Scientist: The target is the siderophore-iron reductase FhuF from Alphaproteobacteria: MIAALAPLFRGPLAPYAEALRLQADATARPGSDLTDPDFLTSQMTLFSRRFAQPERRAVASLWMKHHVSAVLTPVLAANLLLGRQMPVALEEIDVLPGPKGIAEALILPQDGTPVSRADPFARFSPLLEGHVAPLVKAVAKASGIAPKVLWSNVGNWFDGLTGEAEAMGAEGVGDARALLALERAPDGTRNPVFAAVRHTAEGRKRRVCCLRYLIPELDLCDTCPLPDPARP

The starting nanobody, numbered sequentially, is: QVQLQESGGGLVQPGGSLRLSCAASGFTLINRELRWYRQAPGEEREFVAFISRLGAVTNYADSVKGRFTISRDNGKNTLYLQMNSLKPEDTAVYFCVAEDVLGIRSWGQGTQVTVSS

Predicted starting complex, target first:
């Protein structure tokens, strides 16, 4: 556990206490291996063994959901709750692979710095541009899944954790909400997490399907944008 | 073997209260979204209440809002539904549901709640 994050792990985030580490590990891989197609394919293959009838694009989609939930949740939580930017750019970290194809931990070069408050993109860019964007590109290339599906998974996770952080009184919620509401970054490029989730009277509804319906043993989610299932 | 087991159902008069429990065995409720659904005879299951993975966000169907409270105790690996000001319309079988980070759901067997004079 990183000592600077100790306040974060005294409550419901306690299960994430070992997802971020500073100590070197001889079994760790460079973070850049997450963009290597052979390494990614091996990890998604291990991950797919949990399904009776895996499907390549659905596996990639669910792999991305699991990756962000497992090791990036404490990164985003530190940003929102502690105002702390964790150094998670792929080229700066090592990754400790888990036995079922999901990273067990990220090994960081240092214990974080204050977040930027210049604008919402600057606050979250080290996470979104340094870690998530290159990973989305690599996973899409390795699996053939459309990048927008992966970004929708990220946006859904980001929106969900923002909601939890808001209920906890986090100072970063305003910037997180603003990020989700902005169509374009300051450089004019499209914001890939723009409006990923609609908040309705019935709950949260994601804009883009996660493709899990391609694995027959899985039910559709409550947030699924697809019409009624065409099945018996 | 993964199992959810509801308890605390029964017969109660209108205006009364019940507390439902849902205990998980063979897996942990930690990092799972948890929900209550209910089903009256001849009707489709309907959403009742939601509690988020970290427990900080709750949501309720309009028909139960203000009367029902969802909570979780990760130390006891248990989900709860406190039901107050019960009405005959609340009569149903109540089911707990746990959803993991992949969206895979595990359903309990259900517990009967009957509200009648």
């Amino acid at each position: 556990m990183i000592a600077a994050l100790a306040p974060l792990f005294r409550g419901p985030l306690a299960p994430y206490a070992e997802a971020l580490r500073l100590q070197a590990d001889a079994t760790a891989r460079p973070g850049s291996d997450l963009t290597d197609p052979d390494f990614l394919t091996s990890q998604m293959t291990l991950f797919s063994r949990r399904f009776a009838q895996p499907e390549r694009r659905a596996v990639a989609s669910l792999w991305m959901k699991h990756h962000v939930s497992a090791v990036l949740t404490p990164v985003l939580a530190a940003n929102l709750l502690l105002g702390r930017q964790m150094p998670v750019a792929l080229e700066e970290i090592d990754v400790l692979p888990g036995p079922k194809g999901i990273a067990e931990a990220l090994i960081l070069p240092q214990d974080g710095t204050p977040v930027s408050r210049a604008d919402p993109f600057a606050r979250f860019s080290p996470l979104l541009e340094g870690h998530v964007a290159p990973l989305v590109k690599a996973v899409a290339k390795a699996s053939g899944i459309a990048p927008k599906v992966l970004w929708s998974n990220v946006g859904n996770w980001f929106d969900g954790l923002t909601g939890e952080a808001e209920a906890m009184g986090a100072e970063g919620v305003g910037d997180a909400r603003a990020l989700l509401a902005l169509e374009r970054a300051p450089d004019g490029t499209r914001n890939p997490v723009f409006a990923a989730v609609r908040h309705t009277a019935e709950g949260r509804k994601r804009r883009v399907c996660c493709l899990r319906y391609l694995i027959p043993e899985l039910d559709l989610c409550d947030t699924c944008p697809l019409p009624d299932p065409a099945r018996p | 073997q993964v199992q959810l087991q509801e308890s605390g159902g029964g017969l109660v008069q209108p205006g009364g209260s019940l507390r439902l429990s849902c205990a998980a065995s063979g897996f942990t409720l930690i990092n799972r979204e948890l929900r209550w659904y209910r089903q009256a005879p001849g009707e489709e299951r309907e959403f009742v209440a939601f509690i988020s993975r970290l427990g900080a966000v709750t949501n309720y169907a309009d028909s139960v809002k203000g009367r029902f409270t969802i909570s979780r105790d990760n130390g006891k690996n248990t989900l709860y539904l406190q039901m107050n000001s019960l009405k005959p319309e609340d009569t149903a079988v109540y089911f707990c549901v746990a959803e993991d980070v992949l969206g895979i759901r595990s359903w309990g067997q259900g517990t009967q709640v009957t509200v009648s004079s």

Colleague: All structures and outcomes here are computed predictions, and none has been checked by experiment.

Scientist: The first round gives the binder T28S, I30S, S52G and T58K. I30 rests on target P15, S52 hydrogen-bonds to target E164, and neither threonine has a steady contact. What happens?

Colleague: Predicted affinity falls, so the start remains our reference, the design to beat. S30 and G52 only graze their partners, suggesting that the smaller side chains give up useful contact.

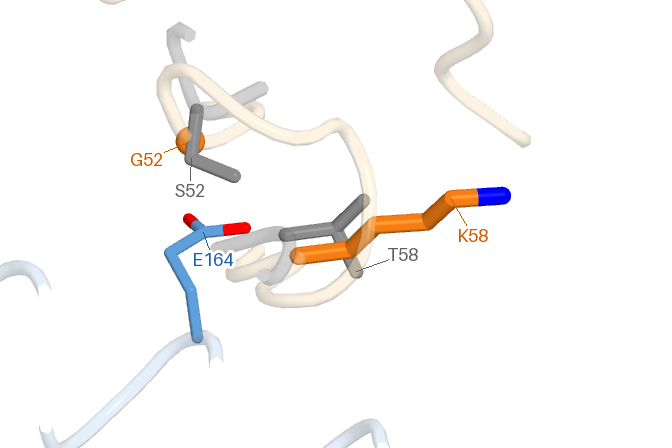
S52G and T58K with target E164, showing old side chains in gray, new ones in orange and target residues in blue. Only one of the repeated predictions is pictured each time, with dashes for its possible hydrogen bonds; the text follows the consensus of the predictions, so the two can differ.

Scientist: And I30V alone, against target P15?

Colleague: It ranks about the same, and I30 stays. Valine still reaches P15, so the extra carbon seems dispensable.

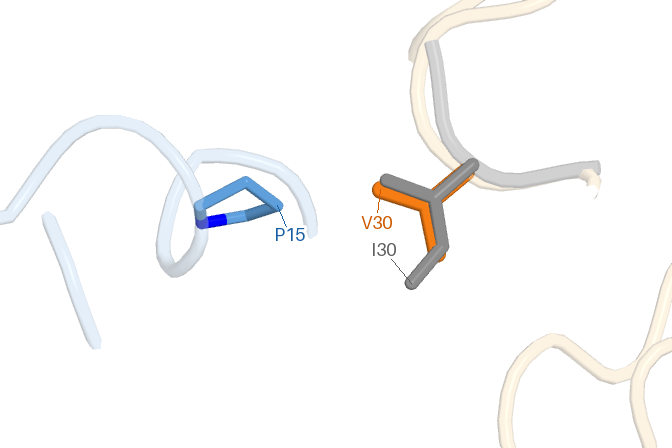
I30V with target P15.

Scientist: Next come N31R, V57P and R105N. The old residues touch target Y16, E164 and D222 respectively, the last through a salt bridge.

Colleague: Predicted binding is far weaker. The model cannot place the binder reliably, leaving no contacts to interpret, though losing the salt bridge could contribute.

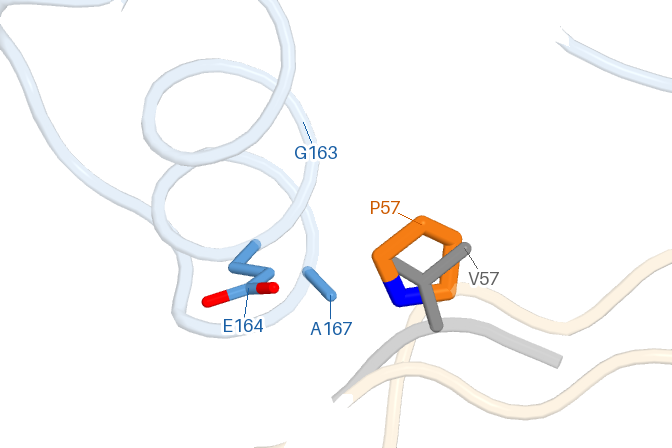
V57P with target G163, E164 and A167.

Scientist: What about R35Y, G55E, G103F and I104M? R35 pairs with target D222, G55 grazes target E164, the G103 backbone bonds to target R212, and I104 lies against target L218.

Colleague: That ranks far lower, with no dependable pose. Removing a charge pair or putting an acid near E164 might hurt, but the four effects cannot be separated.

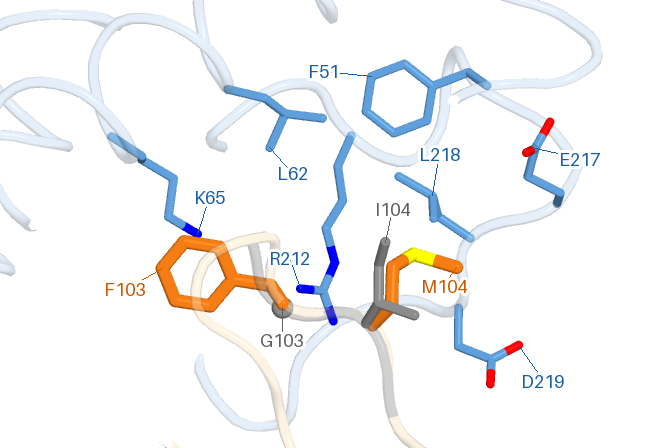
G103F and I104M laid onto the earlier pose, with target residues including L62, R212 and L218.

Scientist: R105E alone reverses a charge paired with target D222. How does it fare?

Colleague: It is expected to reduce affinity sharply. The placement is uncertain, but an attraction has probably become a repulsion between two acids.

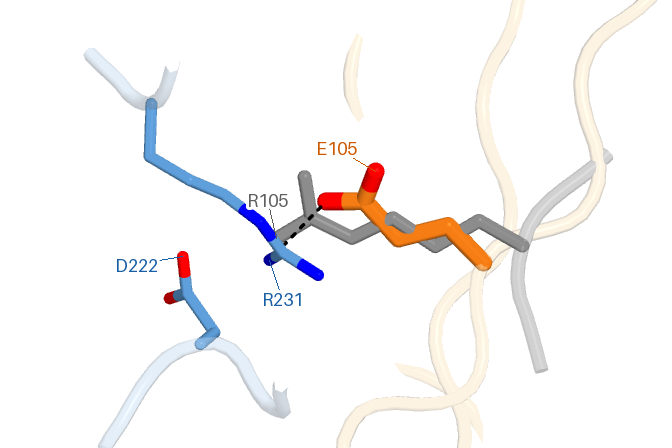
R105E with target D222 and R231.

Scientist: Now R35Y, S52G, L102F and R105K. Both arginines pair with target D222, and S52 bonds to target E164. L102 sits among target F47, R50, L62 and H66.

Colleague: This variant is far less likely to bind, by the model, and has no clear pose. Lysine keeps its position's charge, but disturbing several polar contacts together may be too costly.

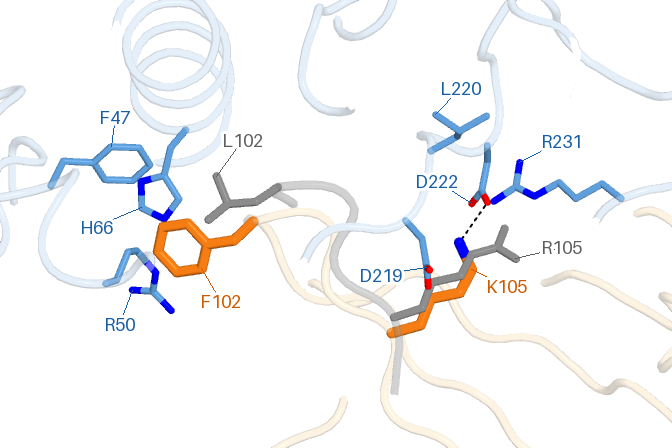
L102F and R105K with target residues including F47, H66 and D222.

Scientist: Then R35H, R53Y, L102W and G103F? R35, L102 and G103 have the contacts already described, and the R53 backbone bonds to target E164.

Colleague: Predicted affinity rises, and this becomes the reference. The pose shifts. W102 lies against target F47, R50, F51 and K100 and hydrogen-bonds to the F47 backbone, while F103 meets target F47, L62, K65, H66 and R212. H35 hydrogen-bonds to D222, Y53 adds packing on E164, and binder framework residue N74 reaches target P12 and P15.

The two CDR3 rings plausibly cover more surface, including the carbon stretches of the target's arginines and lysines. No single mutation earns the credit, and G103F also appeared in a variant that ranked far lower, so context seems to matter.

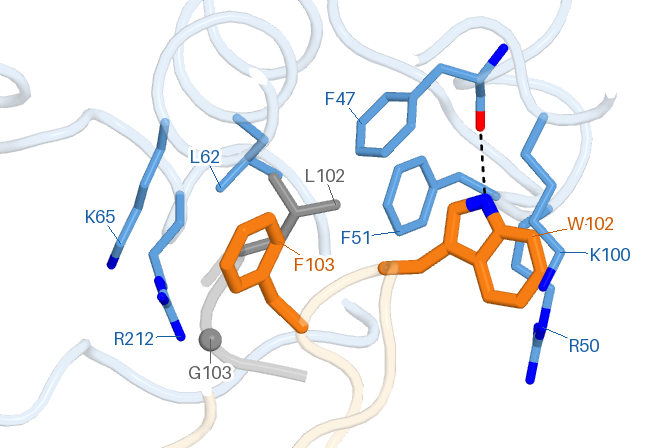
L102W and G103F, with the old binder laid onto the new pose and target residues including F47, F51 and L62.

Scientist: From there, what do H35L, G55R, F103M and I104L do? H35 and F103 have those new contacts, G55 grazes target E164, and I104 touches target R50, F51 and L218.

Colleague: Predicted affinity falls steeply, and no reliable pose emerges. Losing the ring at 103 and the hydrogen bond at 35 are both possible causes.

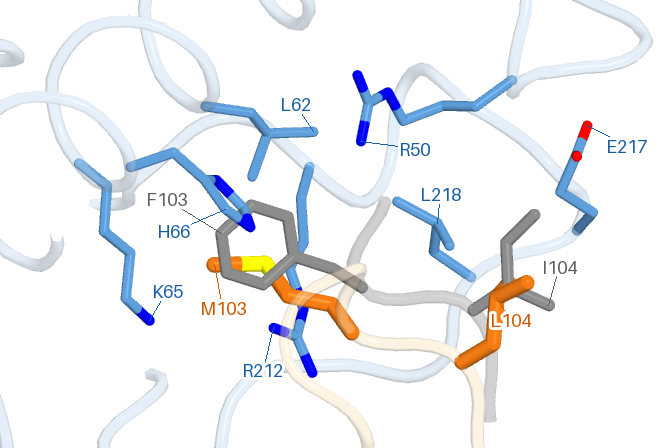
F103M and I104L with target residues including R50, L62 and L218.

Scientist: And A56R? The alanine sits against target E164 and bonds to it through its backbone.

Colleague: It ranks far lower. With no trustworthy placement, I can only infer that arginine is too bulky here, however suitable its charge looks beside a glutamate.

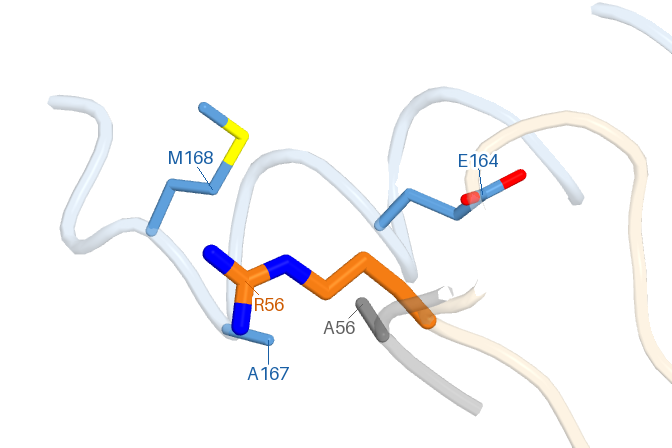
A56R with target E164, A167 and M168.

Scientist: Next are N31D, F50D and S52E. N31 touches target Y16, F50 skims target D222, and S52 bonds to target E164.

Colleague: Predicted binding is much weaker, with the pose unresolved. The added acids may be repelled by E164 and D222.

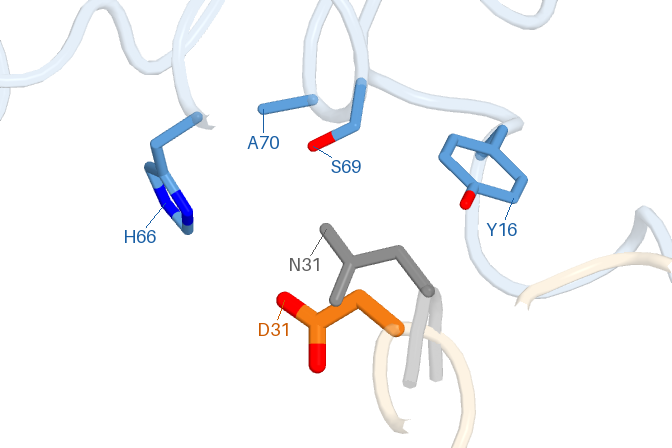
N31D laid onto the earlier pose, with target Y16, H66, S69 and A70.

Scientist: What of F103L alone, replacing the ring among target F47, L62, K65, H66 and R212?

Colleague: The model finds binding far less likely and settles on no pose. Leucine is hydrophobic too, so this reference apparently needs phenylalanine's size or flat shape.

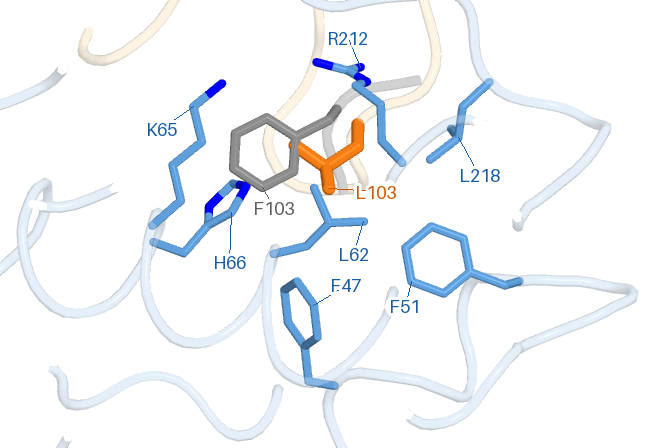
F103L with target residues including F47, L62, K65 and H66.

Scientist: Now N31V, H35V, V101I and W102Q. The old residues meet target Y16, D222, H66 and the patch around F47, respectively.

Colleague: Together they are expected to reduce affinity greatly. There is no credible pose to explain it, though replacing tryptophan's broad ring with glutamine is one suspect.

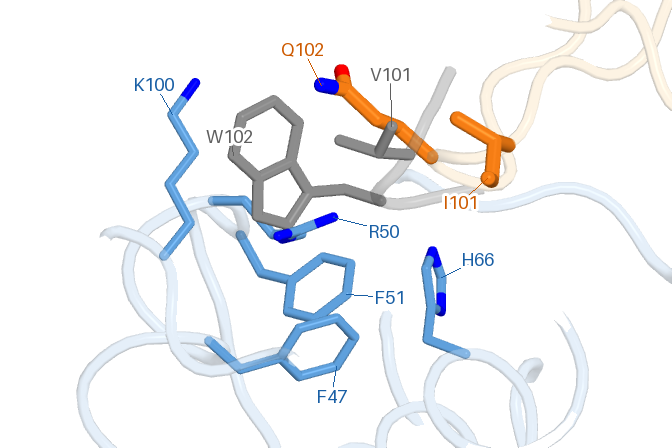
W102Q and V101I with target F47, R50, F51, H66 and K100.

Scientist: How about V101F? The valine touches only target H66.

Colleague: It ranks higher and is carried forward. F101 keeps H66, adds a backbone hydrogen bond to it, and reaches target F47, K100 and I102. Binder I104 also gains target E217. That wider coverage probably outweighs two lost contacts, N31 with target Y16 and F103 with target R212.

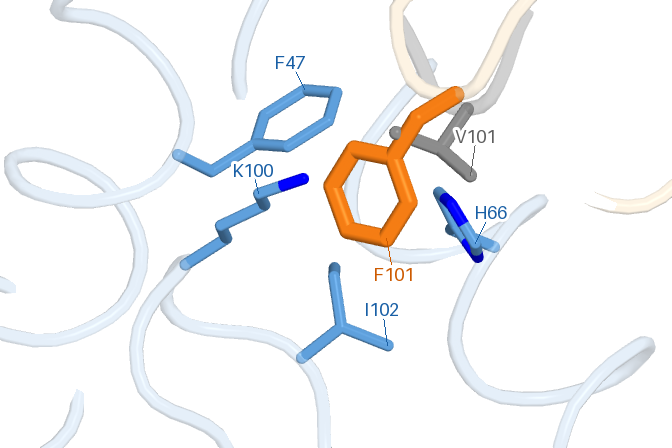
V101F with target F47, H66, K100 and I102.

Scientist: Then H35R, Y53W and V57H? H35 now only brushes target D222. Y53 contacts target E164, including a backbone bond, while V57 hardly reaches it.

Colleague: Predicted binding is stronger, and all three join the reference. R35 restores the salt bridge to D222. W53 loses the backbone bond but spans target T73, L161 and E164, and H57 rests on target G163. Either charge pairing or broader helix contact could account for the gain.

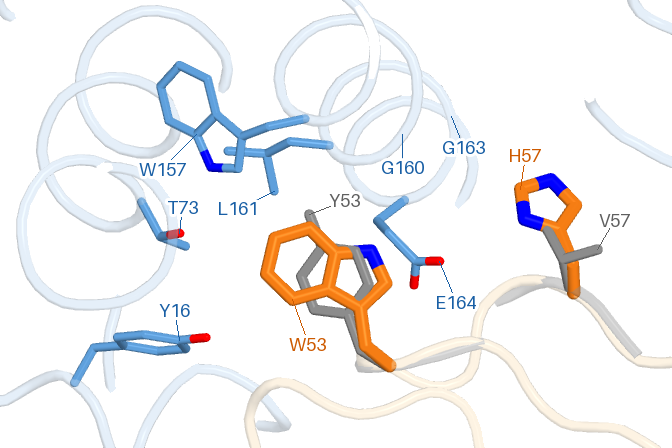
Y53W and V57H with target residues including T73, L161, G163 and E164.

Scientist: W102L brings back the starting residue, where tryptophan covers target F47, R50, F51 and K100. What follows?

Colleague: Predicted affinity falls a long way, and the placement becomes unreliable. Leucine was accommodated in the starting pose, but the remodelled loop seems to depend on tryptophan's larger face and its hydrogen bond.

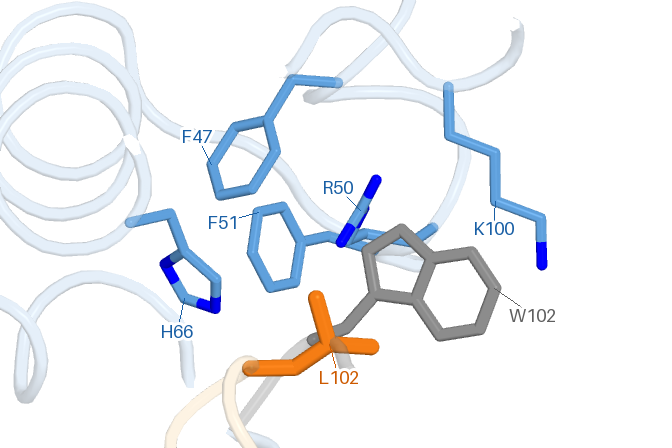
W102L with target F47, R50, F51, H66 and K100.

Scientist: And L54M? The leucine nestles among target P12, L13, E164 and M168.

Colleague: It ranks lower, so leucine stays. Methionine keeps the other partners but loses L13, and binder N74 lets go of P12. A branched side chain may simply fit better.

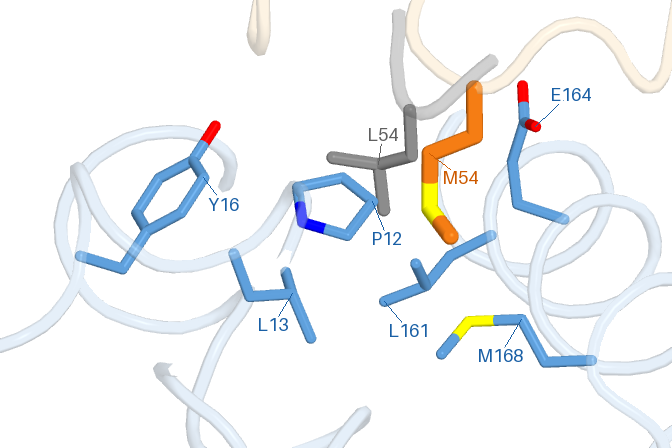
L54M with target residues including P12, L13, E164 and M168.

Scientist: What does I30V do now that I30 touches both P15 and Y16 on the target?

Colleague: Predicted affinity is essentially unchanged, and the reference stands. Valine keeps both contacts, which probably explains the tolerance.

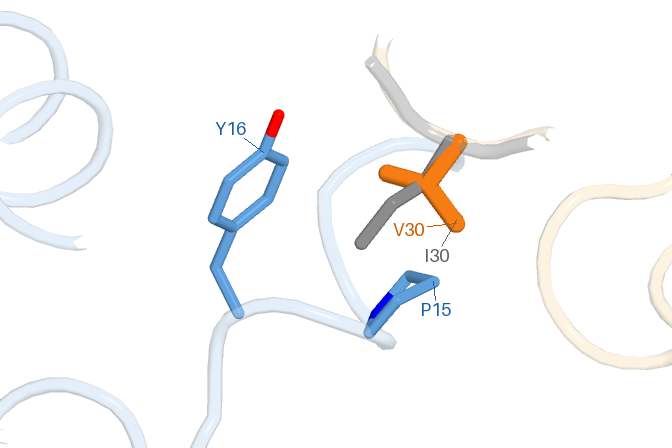
I30V with target P15 and Y16.

Scientist: Which design comes out best overall?

Colleague: The one carrying R53W, V57H, V101F, L102W and G103F, with R35 restored. It ranks far above the start, with a confidently predicted interface: QVQLQESGGGLVQPGGSLRLSCAASGFTLINRELRWYRQAPGEEREFVAFISWLGAHTNYADSVKGRFTISRDNGKNTLYLQMNSLKPEDTAVYFCVAEDFWFIRSWGQGTQVTVSS

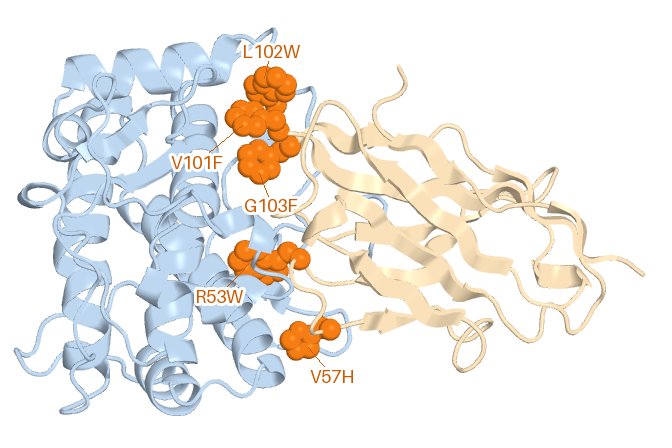
The whole final complex, with the target pale blue, the binder pale orange and side chains that differ from the start as orange spheres.

Scientist: So what does this target want from a binder?

Colleague: The predictions favor an aromatic CDR3, with F101, W102 and F103 gathered around target F47. Single mutations support each ring over a smaller aliphatic side chain. In CDR2 they favor branched L54 against target P12 and L13, and small A56 beside target E164. Hydrogen-bonding S52, broad W53 and H57 also suit that region, though their evidence comes from combined mutations. Position 30 accepts isoleucine or valine.

They also favor positive charge facing the target's acidic loop, where binder R35 pairs with D222 and binder R105 ends up paired with D219. Avoid an acid at 105, arginine at 56 and shrinking the CDR3 rings, and be wary of adding acids near target E164 or D222.